# Substitutions in a nanobody against a viral eIF4E

The target was eukaryotic translation initiation factor 4E (eIF4E) from Virus NIOZ-UU159.

Target sequence: MSSHNYINDVWSLYFHDPYDMNWDAGSYKFITTISSVEDYVNIFKAFEDLWQRGMFFIMREHIMPRWEDENNINGGCLSFKVNKPDCSDKLFEITSMILGETMGTTDVISMNINGLSISPKKNYHIIRIWLKNNDKANKNLYNLRVHPYSVIMYKSHNE

Starting nanobody, numbered sequentially rather than by an antibody scheme: EVQLVESGGGVVQPGGSLRLSCAASGFSGRILVMYWYRQAAGIERELIASINIFGKTNYVDSVKGRFTISRDNSENTMYLQMNSLRAEDTGLYYCAALILNPDTDAPSFLSDYWGQGTLVTVSS

Computed backbone of the complex, before any changes:
């Protein structure tokens, strides 16, 4: 019994304590799947300022937020800094585009995205977009809107 | 102090049913997610079901359609209804909870807590 507005894929939300030095698969705490706009809105309302306090990962279902995952090992992350006051709005914007499959300039590019993460730092946050394949890492393939002075960096998991 | 206490384990024949309970106490924050894990002999502990603060449930494929997780709105108690039990469901079943601790002595604002486990044996 659902009146939900379903999104294209199912995504999993994980948490990792930024002070936990253990990075084994068991250290990532599964919170929920996200399969609808309603799920997404509920999570963002409930987690408003919590996004700034820990490491959170939204990955396509069955992809663990670890570089060792078979879906991640041949790819990497596009990353950029976000100032603390802008963090929630920017995260919401980026997540909406990724879950809606509109972050890529084409459908194939959108499907190359395995997920996203946010990590707290002392004075800012890092948003990472996890890509499946290194050969689609050119930032111009993505509809990513960041502050003009922000640097978008790419790092392959295997370099 | 946070405590999670499981109950309802036992011996049952294949095709039978059991209902597990988990009662949570001793916390001042909110339970964000409650989980059931199971551990068969010689195998790593496996997450099999969860229910979050919004009531959304998730299941591993091997139990979908057979197990149902639920949560009592008036109690901090979670249940796992297990139907159509199979021999491979035998194991130690753990309750776990991810608890938001916004103003406590806890070292992290989100911490997980574990019960001691309850044994389920499915045998003919």
């Amino acid at each position: 019994m659902s009146s939900h507005n379903y999104i294209n894929d199912v995504w999993s939300l994980y948490f990792h304590d930024p002070y936990d030095m253990n990075w084994d698969a068991g250290s990532y705490k599964f919170i929920t799947t996200i399969s609808s706009v309603e799920d997404y809105v509920n999570i963002f309302k409930a987690f408003e300022d919590l996004w700034q306090r820990g490491m959170f990962f939204i990955m396509r279902e069955h992809i663990m937020p670890r570089w060792e995952d078979e879906n991640n090992i041949n790819g990497g992350c596009l990353s950029f800094k976000v100032n603390k006051p802008d963090c929630s709005d920017k995260l919401f914007e980026i997540t909406s585009m990724i879950l809606g499959e509109t972050m890529g300039t084409t459908d194939v590019i959108s499907m190359n995205i395995n997920g996203l993460s946010i990590s707290p730092k002392k004075n800012y946050h890092i948003i990472r977009i996890w890509l499946k394949n290194n050969d689609k890492a050119n930032k111009n393939l993505y509809n990513l809107r960041v502050h003009p002075y922000s640097v978008i960096m790419y790092k392959s998991h295997n370099e | 102090e946070v405590q999670l206490v499981e109950s309802g384990g036992g011996v049952v024949q294949p095709g039978g049913s059991l209902r597990l309970s988990c009662a949570a106490s001793g916390f001042s924050g909110r339970i964000l997610v409650m989980y059931w894990y199971r551990q068969a002999a010689g195998i790593e502990r496996e997450l099999i079901a969860s229910i979050n603060i919004f009531g959304k449930t998730n299941y591993v494929d091997s139990v979908k359609g057979r197990f149902t997780i639920s949560r009592d709105n008036s109690e901090n108690t979670m249940y796992l209804q297990m139907n159509s039990l199979r021999a491979e469901d035998t194991g130690l079943y753990y309750c776990a909870a991810l608890i938001l601790n916004p103003d406590t002595d806890a070292p992290s604002f989100l911490s997980d807590y574990w019960g001691q486990g309850t044994l389920v044996t499915v045998s003919s």

All structures and binding effects described here were computed, not measured.

## Step 1: N58Q

The binder's N58, in CDR2, lay against target strand residues F30 and T33 and hydrogen-bonded to T33. N58Q was predicted to leave the nanobody binding less tightly, so the start remained the parent sequence, the best design so far. Q58 made no lasting contact, and binder K56 stopped packing against target D39. The extra methylene probably carried the amide out of position.

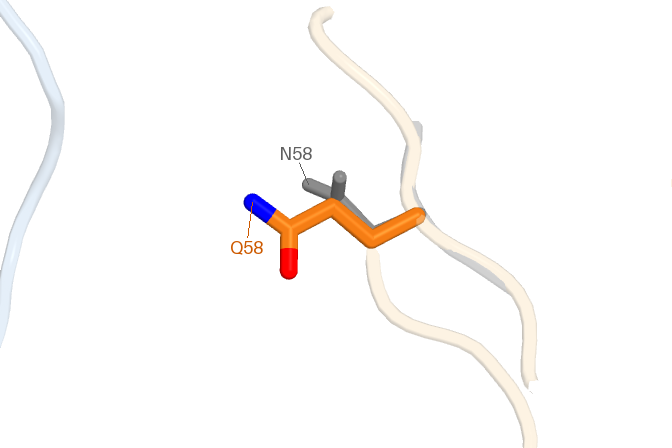
N58Q, with the old binder overlaid on the new pose, the old side chain gray and the new one orange; target residues, blue in other close-ups, are too distant to appear. Only one of the repeated predictions is pictured each time, with dashes for its possible hydrogen bonds; a bond that most other predictions lack is treated as absent in the text.

## Step 2: K56E

K56, in CDR2, hydrogen-bonded to the target's T33 (side chain and backbone) and S35, packed against T33 and D39, and formed a salt bridge with D39. Once K56E was made, the modelled interaction was severely undermined, and lysine stayed. The variant could not be placed reliably on the target. A carboxylate would likely repel D39, and it could not donate lysine's hydrogen bonds.

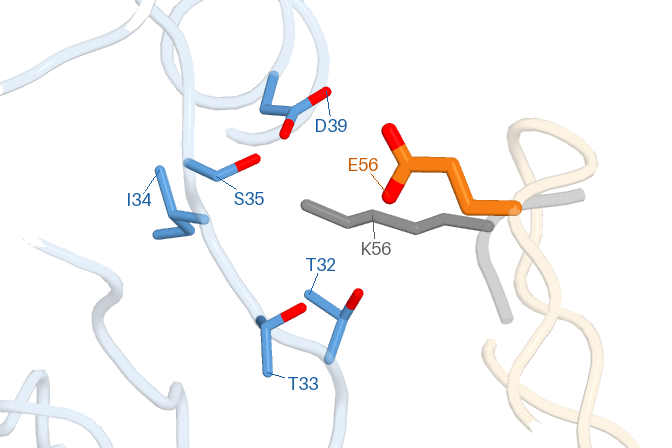
K56E with target residues T32, T33, I34, S35 and D39.

## Step 3: K56H

Histidine next replaced the same lysine, the partner of target T33, S35 and D39. The prediction classed K56H as strongly affinity-reducing, and it was dropped. Again no trustworthy binding geometry emerged. Histidine is shorter and mostly neutral, which suggested that avoiding a negative charge was not enough: the site seemed to need lysine's reach, its positive charge or both.

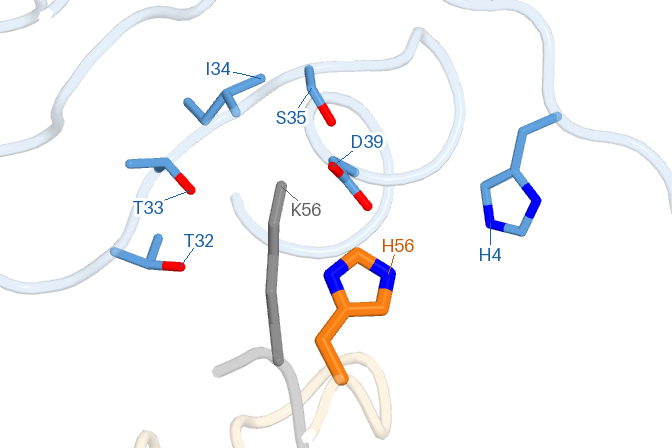
K56H with target residues including T33, S35 and D39.

## Step 4: N58D and L110F

Binder N58 touched target F30 and T33, while L110, in CDR3, rested on target F15. With N58D and L110F, computed affinity was lower than for the parent sequence, and neither was kept. D58 retained asparagine's contacts. F110 reached target F15, L50 and F56, but its neighbour F109 lost target F15, L50 and G54. The adjacent rings may have competed for one hydrophobic patch, although the new charge could also have contributed.

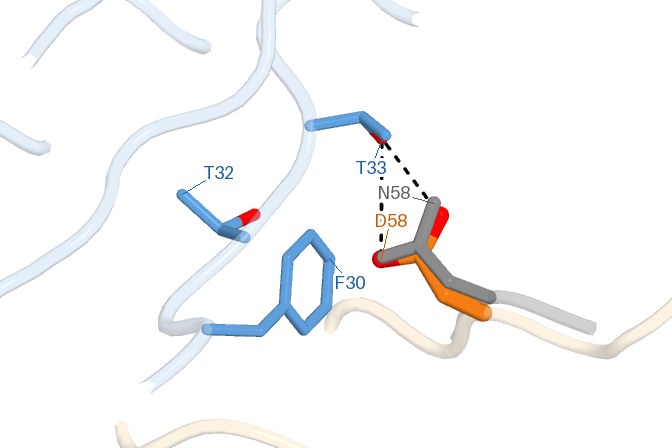
N58D with target residues F30, T32 and T33.

## Step 5: L32Y

L32, in CDR1, touched only F47 on a target helix. L32Y was predicted to leave the nanobody binding more tightly, and it entered the parent sequence. Y32 packed against target A46, F47 and L50 and hydrogen-bonded to the A46 backbone. Tyrosine probably suited this spot because its ring covered more of the nonpolar helix face while its hydroxyl found a polar partner.

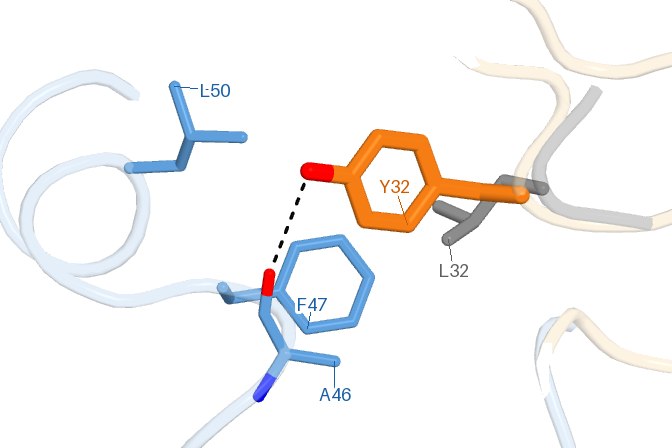
L32Y with target residues A46, F47 and L50.

## Step 6: L110V

L110V shortened the CDR3 leucine that sat on target F15. The modelled interaction was weakened, so leucine was retained. V110 had no stable target contact, presumably because the beta-branched valine fell short. Binder L98 and P107 picked up F15, but Y32 lost its hold on target A46, and K56 its hydrogen bond to target S35.

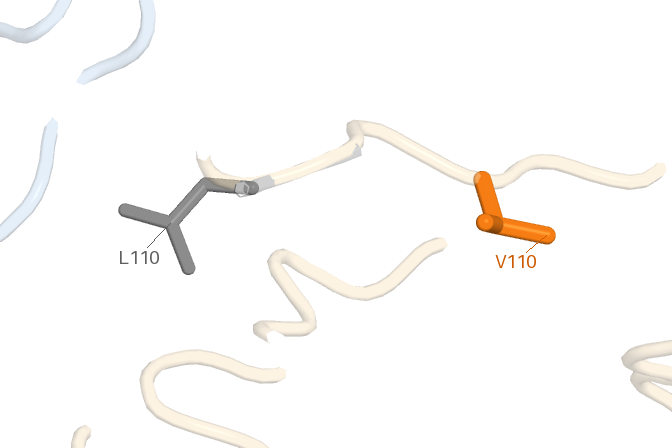
L110V, with the old binder overlaid on the new pose and no target residue near enough to show.

## Step 7: F109I and L110W

In CDR3, F109 contacted target F15, L50, R53, G54 and F56, and L110 shared F15. F109I with L110W was predicted to be strongly affinity-reducing and was discarded. I109 touched only target R53, while W110 spread over F15, F47, L50 and F56. Binder Y32 also stopped packing against target A46. The indole apparently took over much of the patch without making up for what was lost, though neither substitution was tested alone.

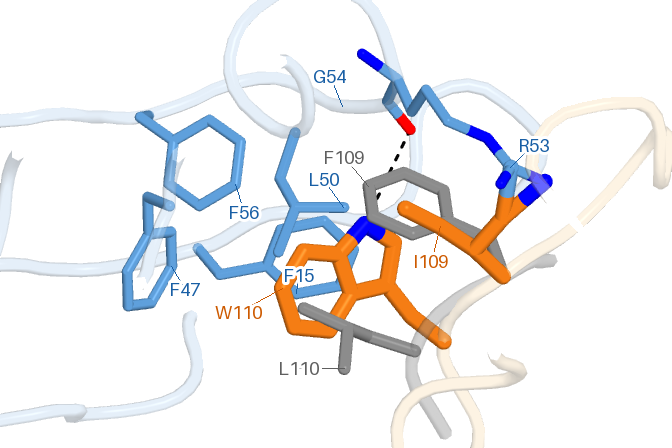
F109I and L110W with target residues F15, F47, L50, R53, G54 and F56.

## Step 8: Y35D

Y35, in CDR1, lay against target F30 and hydrogen-bonded to its backbone. Predicted affinity for Y35D was far below that of the parent sequence, which stood. D35 formed a salt bridge with target K29 but abandoned F30. In CDR3, S108 lost its bond to target D17, and F109 left target F15 and L50. A new ion pair was probably poor compensation for a ring that reached the strand's backbone.

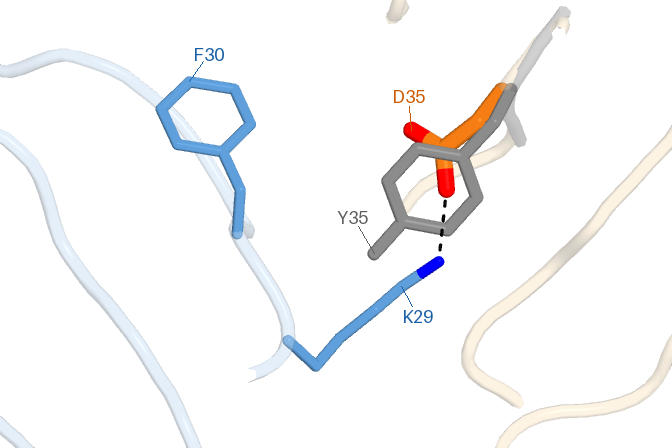
Y35D with target residues K29 and F30.

## Step 9: S28T and D112Q

S28, in CDR1, had no persistent target contact, whereas D112, in CDR3, packed against target K29 and formed a salt bridge with it. S28T and D112Q were expected to leave binding about as tight as before, and the parent sequence was unchanged. T28 remained unengaged. Q112 kept the packing and hydrogen-bonded to K29, suggesting that a neutral polar partner could satisfy this lysine.

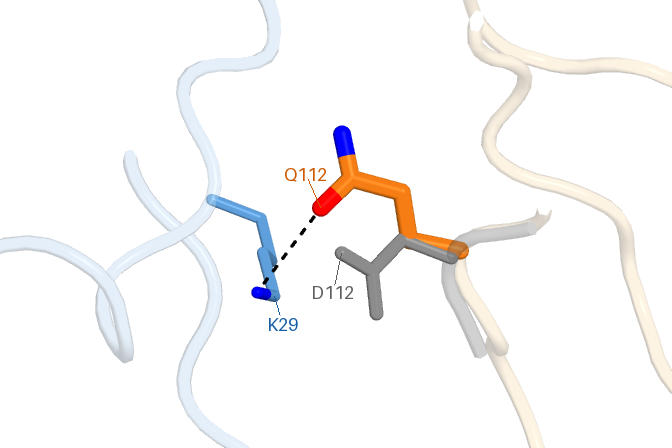
D112Q with target residue K29.

## Step 10: Y35V and K56I

Binder Y35 held target F30, and binder K56 engaged target T33, S35 and D39. Once Y35V and K56I were made, the computed interaction deteriorated sharply, and both were rejected. The modelled complex was too uncertain to assign contacts. Neither aliphatic side chain could form hydrogen bonds, so two links to the target's backbone were probably lost together.

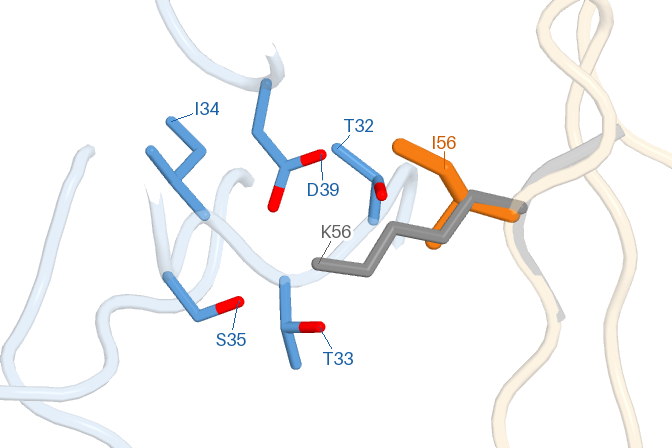
K56I, with the variant overlaid on the earlier design's pose, beside target residues T32, T33, I34, S35 and D39.

## Step 11: S108N and L110Y

S108, in CDR3, hydrogen-bonded to D17 in a target loop, and binder L110 touched target F15. The prediction classed S108N with L110Y as affinity-reducing, so the pair was set aside. N108 found no steady partner, Y110 lay against target K29 instead of F15, and binder Y32 lost target A46. The missing D17 bond, the tyrosine's departure from the hydrophobic patch, or both could have been responsible.

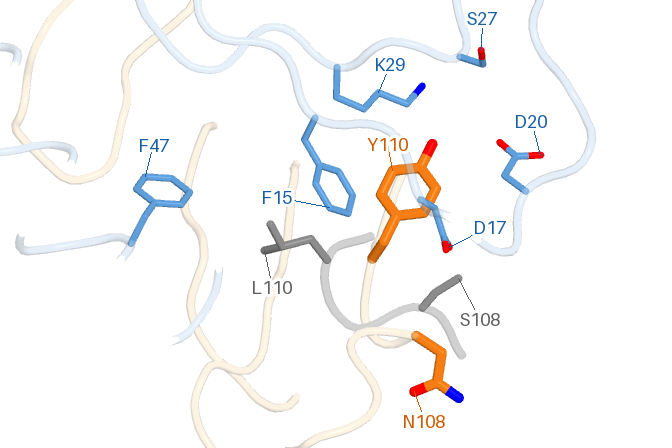
S108N and L110Y with target residues including F15, D17 and K29.

## Step 12: V33I and F109W

V33, in CDR1, sat on target I31, and binder F109 covered target F15, L50, R53, G54 and F56. The V33I and F109W variant had much lower predicted affinity than the parent sequence and went no further. With no dependable model of the complex, contacts could not explain why. Both substitutions added bulk, so crowding at either site was plausible.

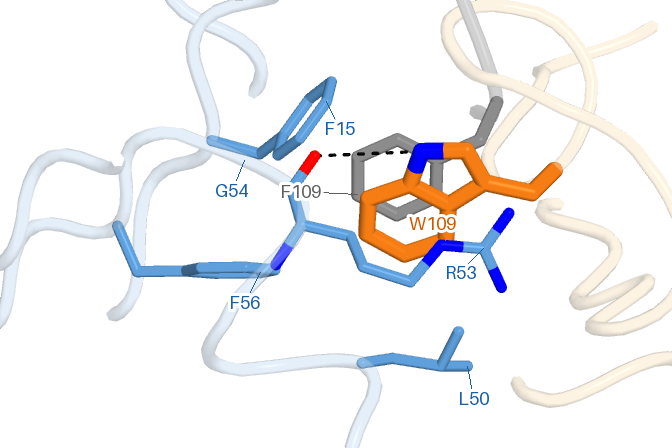
F109W with target residues F15, L50, R53, G54 and F56.

## Step 13: Y35G and P107L

Binder Y35 bonded to the backbone of target F30, while P107, in CDR3, leaned on target Y19. Y35G and P107L were predicted to leave the nanobody binding far less tightly and were not kept. The binder shifted on the target: G35 made no lasting contact, and L107 met target F15, L50 and F56. Removing the tyrosine was a likely cause, given step 8, but losing proline's rigidity may also have mattered.

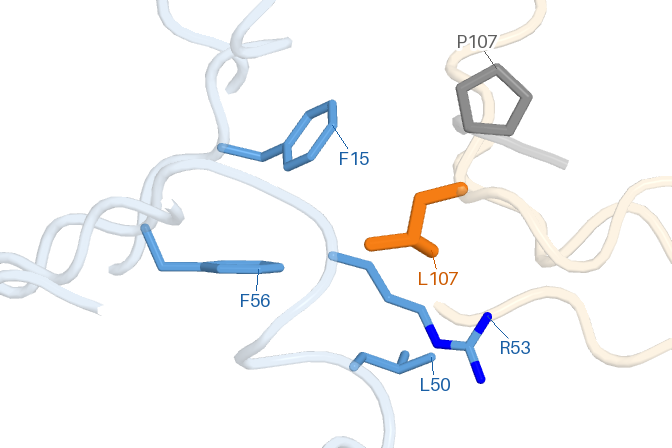
P107L, with the old binder overlaid on the new pose, beside target residues F15, L50, R53 and F56.

## Step 14: L100D and L110M

The CDR3 leucines L100 and L110 touched target L50 and F15, respectively. Once L100D and L110M were made, the modelled interaction was greatly weakened, and both leucines stayed. M110 contacted target F15 and F56, but D100 disengaged, and binder Y32 lost target A46. Placing a carboxylate beside a nonpolar surface was probably costly, although its effect was not separated from methionine's.

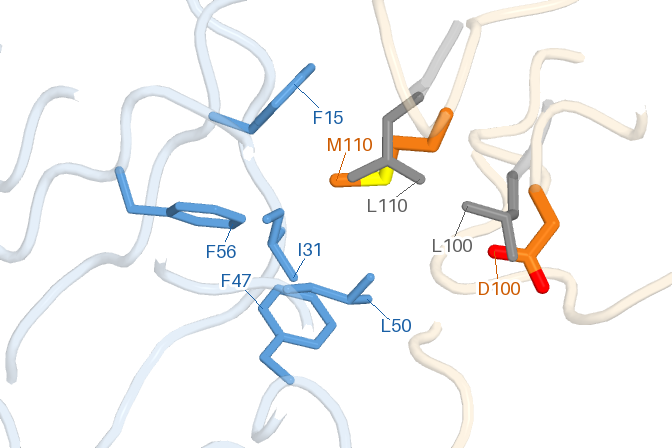
L100D and L110M with target residues F15, I31, F47, L50 and F56.

## Step 15: T104P and F109P

In CDR3, T104 only grazed target R53, while F109 spanned target F15, L50, R53, G54 and F56. T104P with F109P was computed to be affinity-enhancing, and both joined the parent sequence. The P104 backbone hydrogen-bonded to R53, P109 kept F15, R53 and G54, and binder L110 took over L50 and F56. Binder L98 gained target I31, although the hydrogen bonds from N58 to target T33 and from S108 to target D17 disappeared. Proline restricts the backbone, so the pair may have favored a loop shape that shared the hydrophobic patch well.

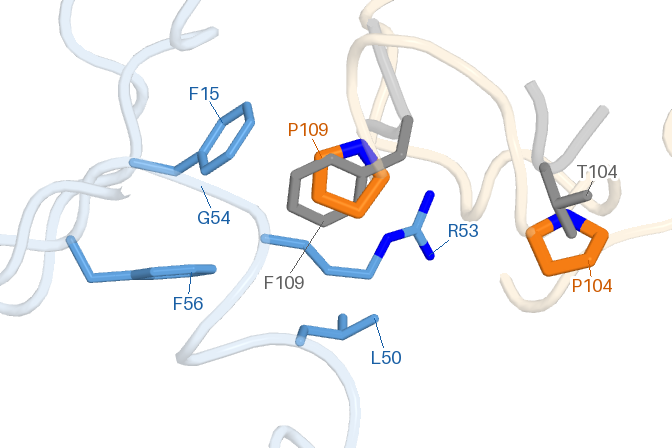
T104P and F109P with target residues F15, L50, R53, G54 and F56.

## Step 16: N52D and D112Q

N52, in CDR2, hydrogen-bonded to target T32, and binder D112 still formed its salt bridge with target K29. With N52D and D112Q, predicted affinity exceeded that of the parent sequence, and both were carried forward. D52 kept the bond to T32 and added packing there, while Q112 hydrogen-bonded to K29 and lay against it. A snugger fit at T32 could have helped, since D112Q had appeared neutral in step 9, but that was in another background and neither substitution was isolated.

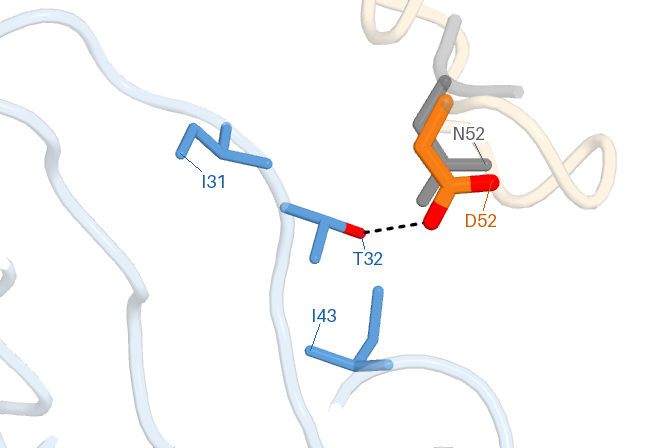
N52D with target residues I31, T32 and I43.

## Step 17: N58H and Q112E

Binder N58 now touched only target F30, and binder Q112 was hydrogen-bonded to target K29. N58H and Q112E were predicted to leave binding roughly as tight, so the parent sequence stood. H58 contacted target F30, T32 and T33, with hydrogen bonds to T33, and E112 restored the K29 salt bridge. However, binder K56 lost its bond to target S35 and its packing against D39, which may have cancelled the gains.

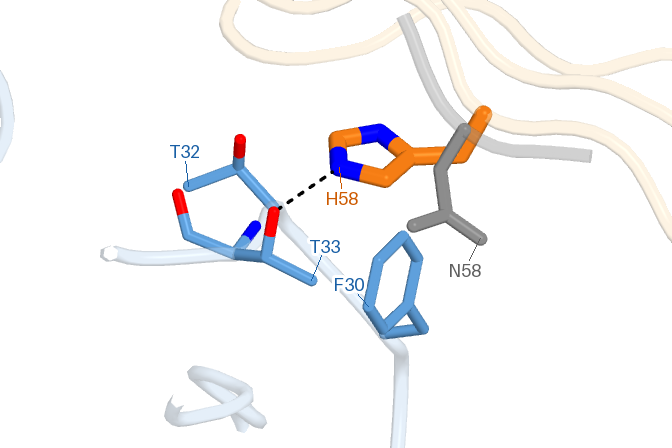
N58H with target residues F30, T32 and T33.

## What the predictions favored for this target

The best design came from step 16 and carried L32Y, N52D, T104P, F109P and D112Q. It was predicted to bind far better than the start, with a confidently modelled interface.

Final sequence: EVQLVESGGGVVQPGGSLRLSCAASGFSGRIYVMYWYRQAAGIERELIASIDIFGKTNYVDSVKGRFTISRDNSENTMYLQMNSLRAEDTGLYYCAALILNPDPDAPSPLSQYWGQGTLVTVSS

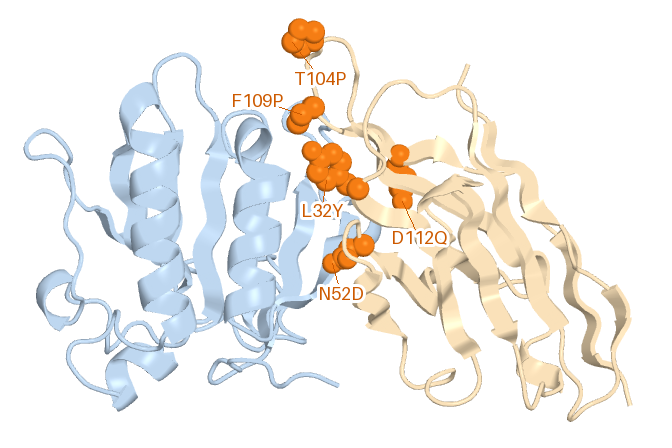
The whole final complex, with the target pale blue, the binder pale orange and side chains that differ from the start as orange spheres.

Along the target strand from K29 to I34, the predictions favored binder Y35 and K56, both able to hydrogen-bond to the backbone, with the lysine also pairing with target D39. Every variant that replaced either fared far worse. Polar side chains suited the nearby binder positions: aspartate at 52, asparagine or possibly histidine at 58, and a partner for target K29 at 112 that did not have to be charged.

On the target's helical surface, the models favored aromatic rings: tyrosine at binder position 32, alongside F54, which was never varied. The hydrophobic patch of target F15, L50 and F56 was best served by CDR3 leucines at 100 and 110, combined with prolines at 104 and 109.

The predictions argued against glutamine at binder position 58 and valine at 110. From paired substitutions only, they also disfavored aromatics at 110, aspartate at 100, and added bulk at 33 and 109. Overall, they preferred side chains that fitted alongside their neighbours, since extra contacts at one position often came with losses at another.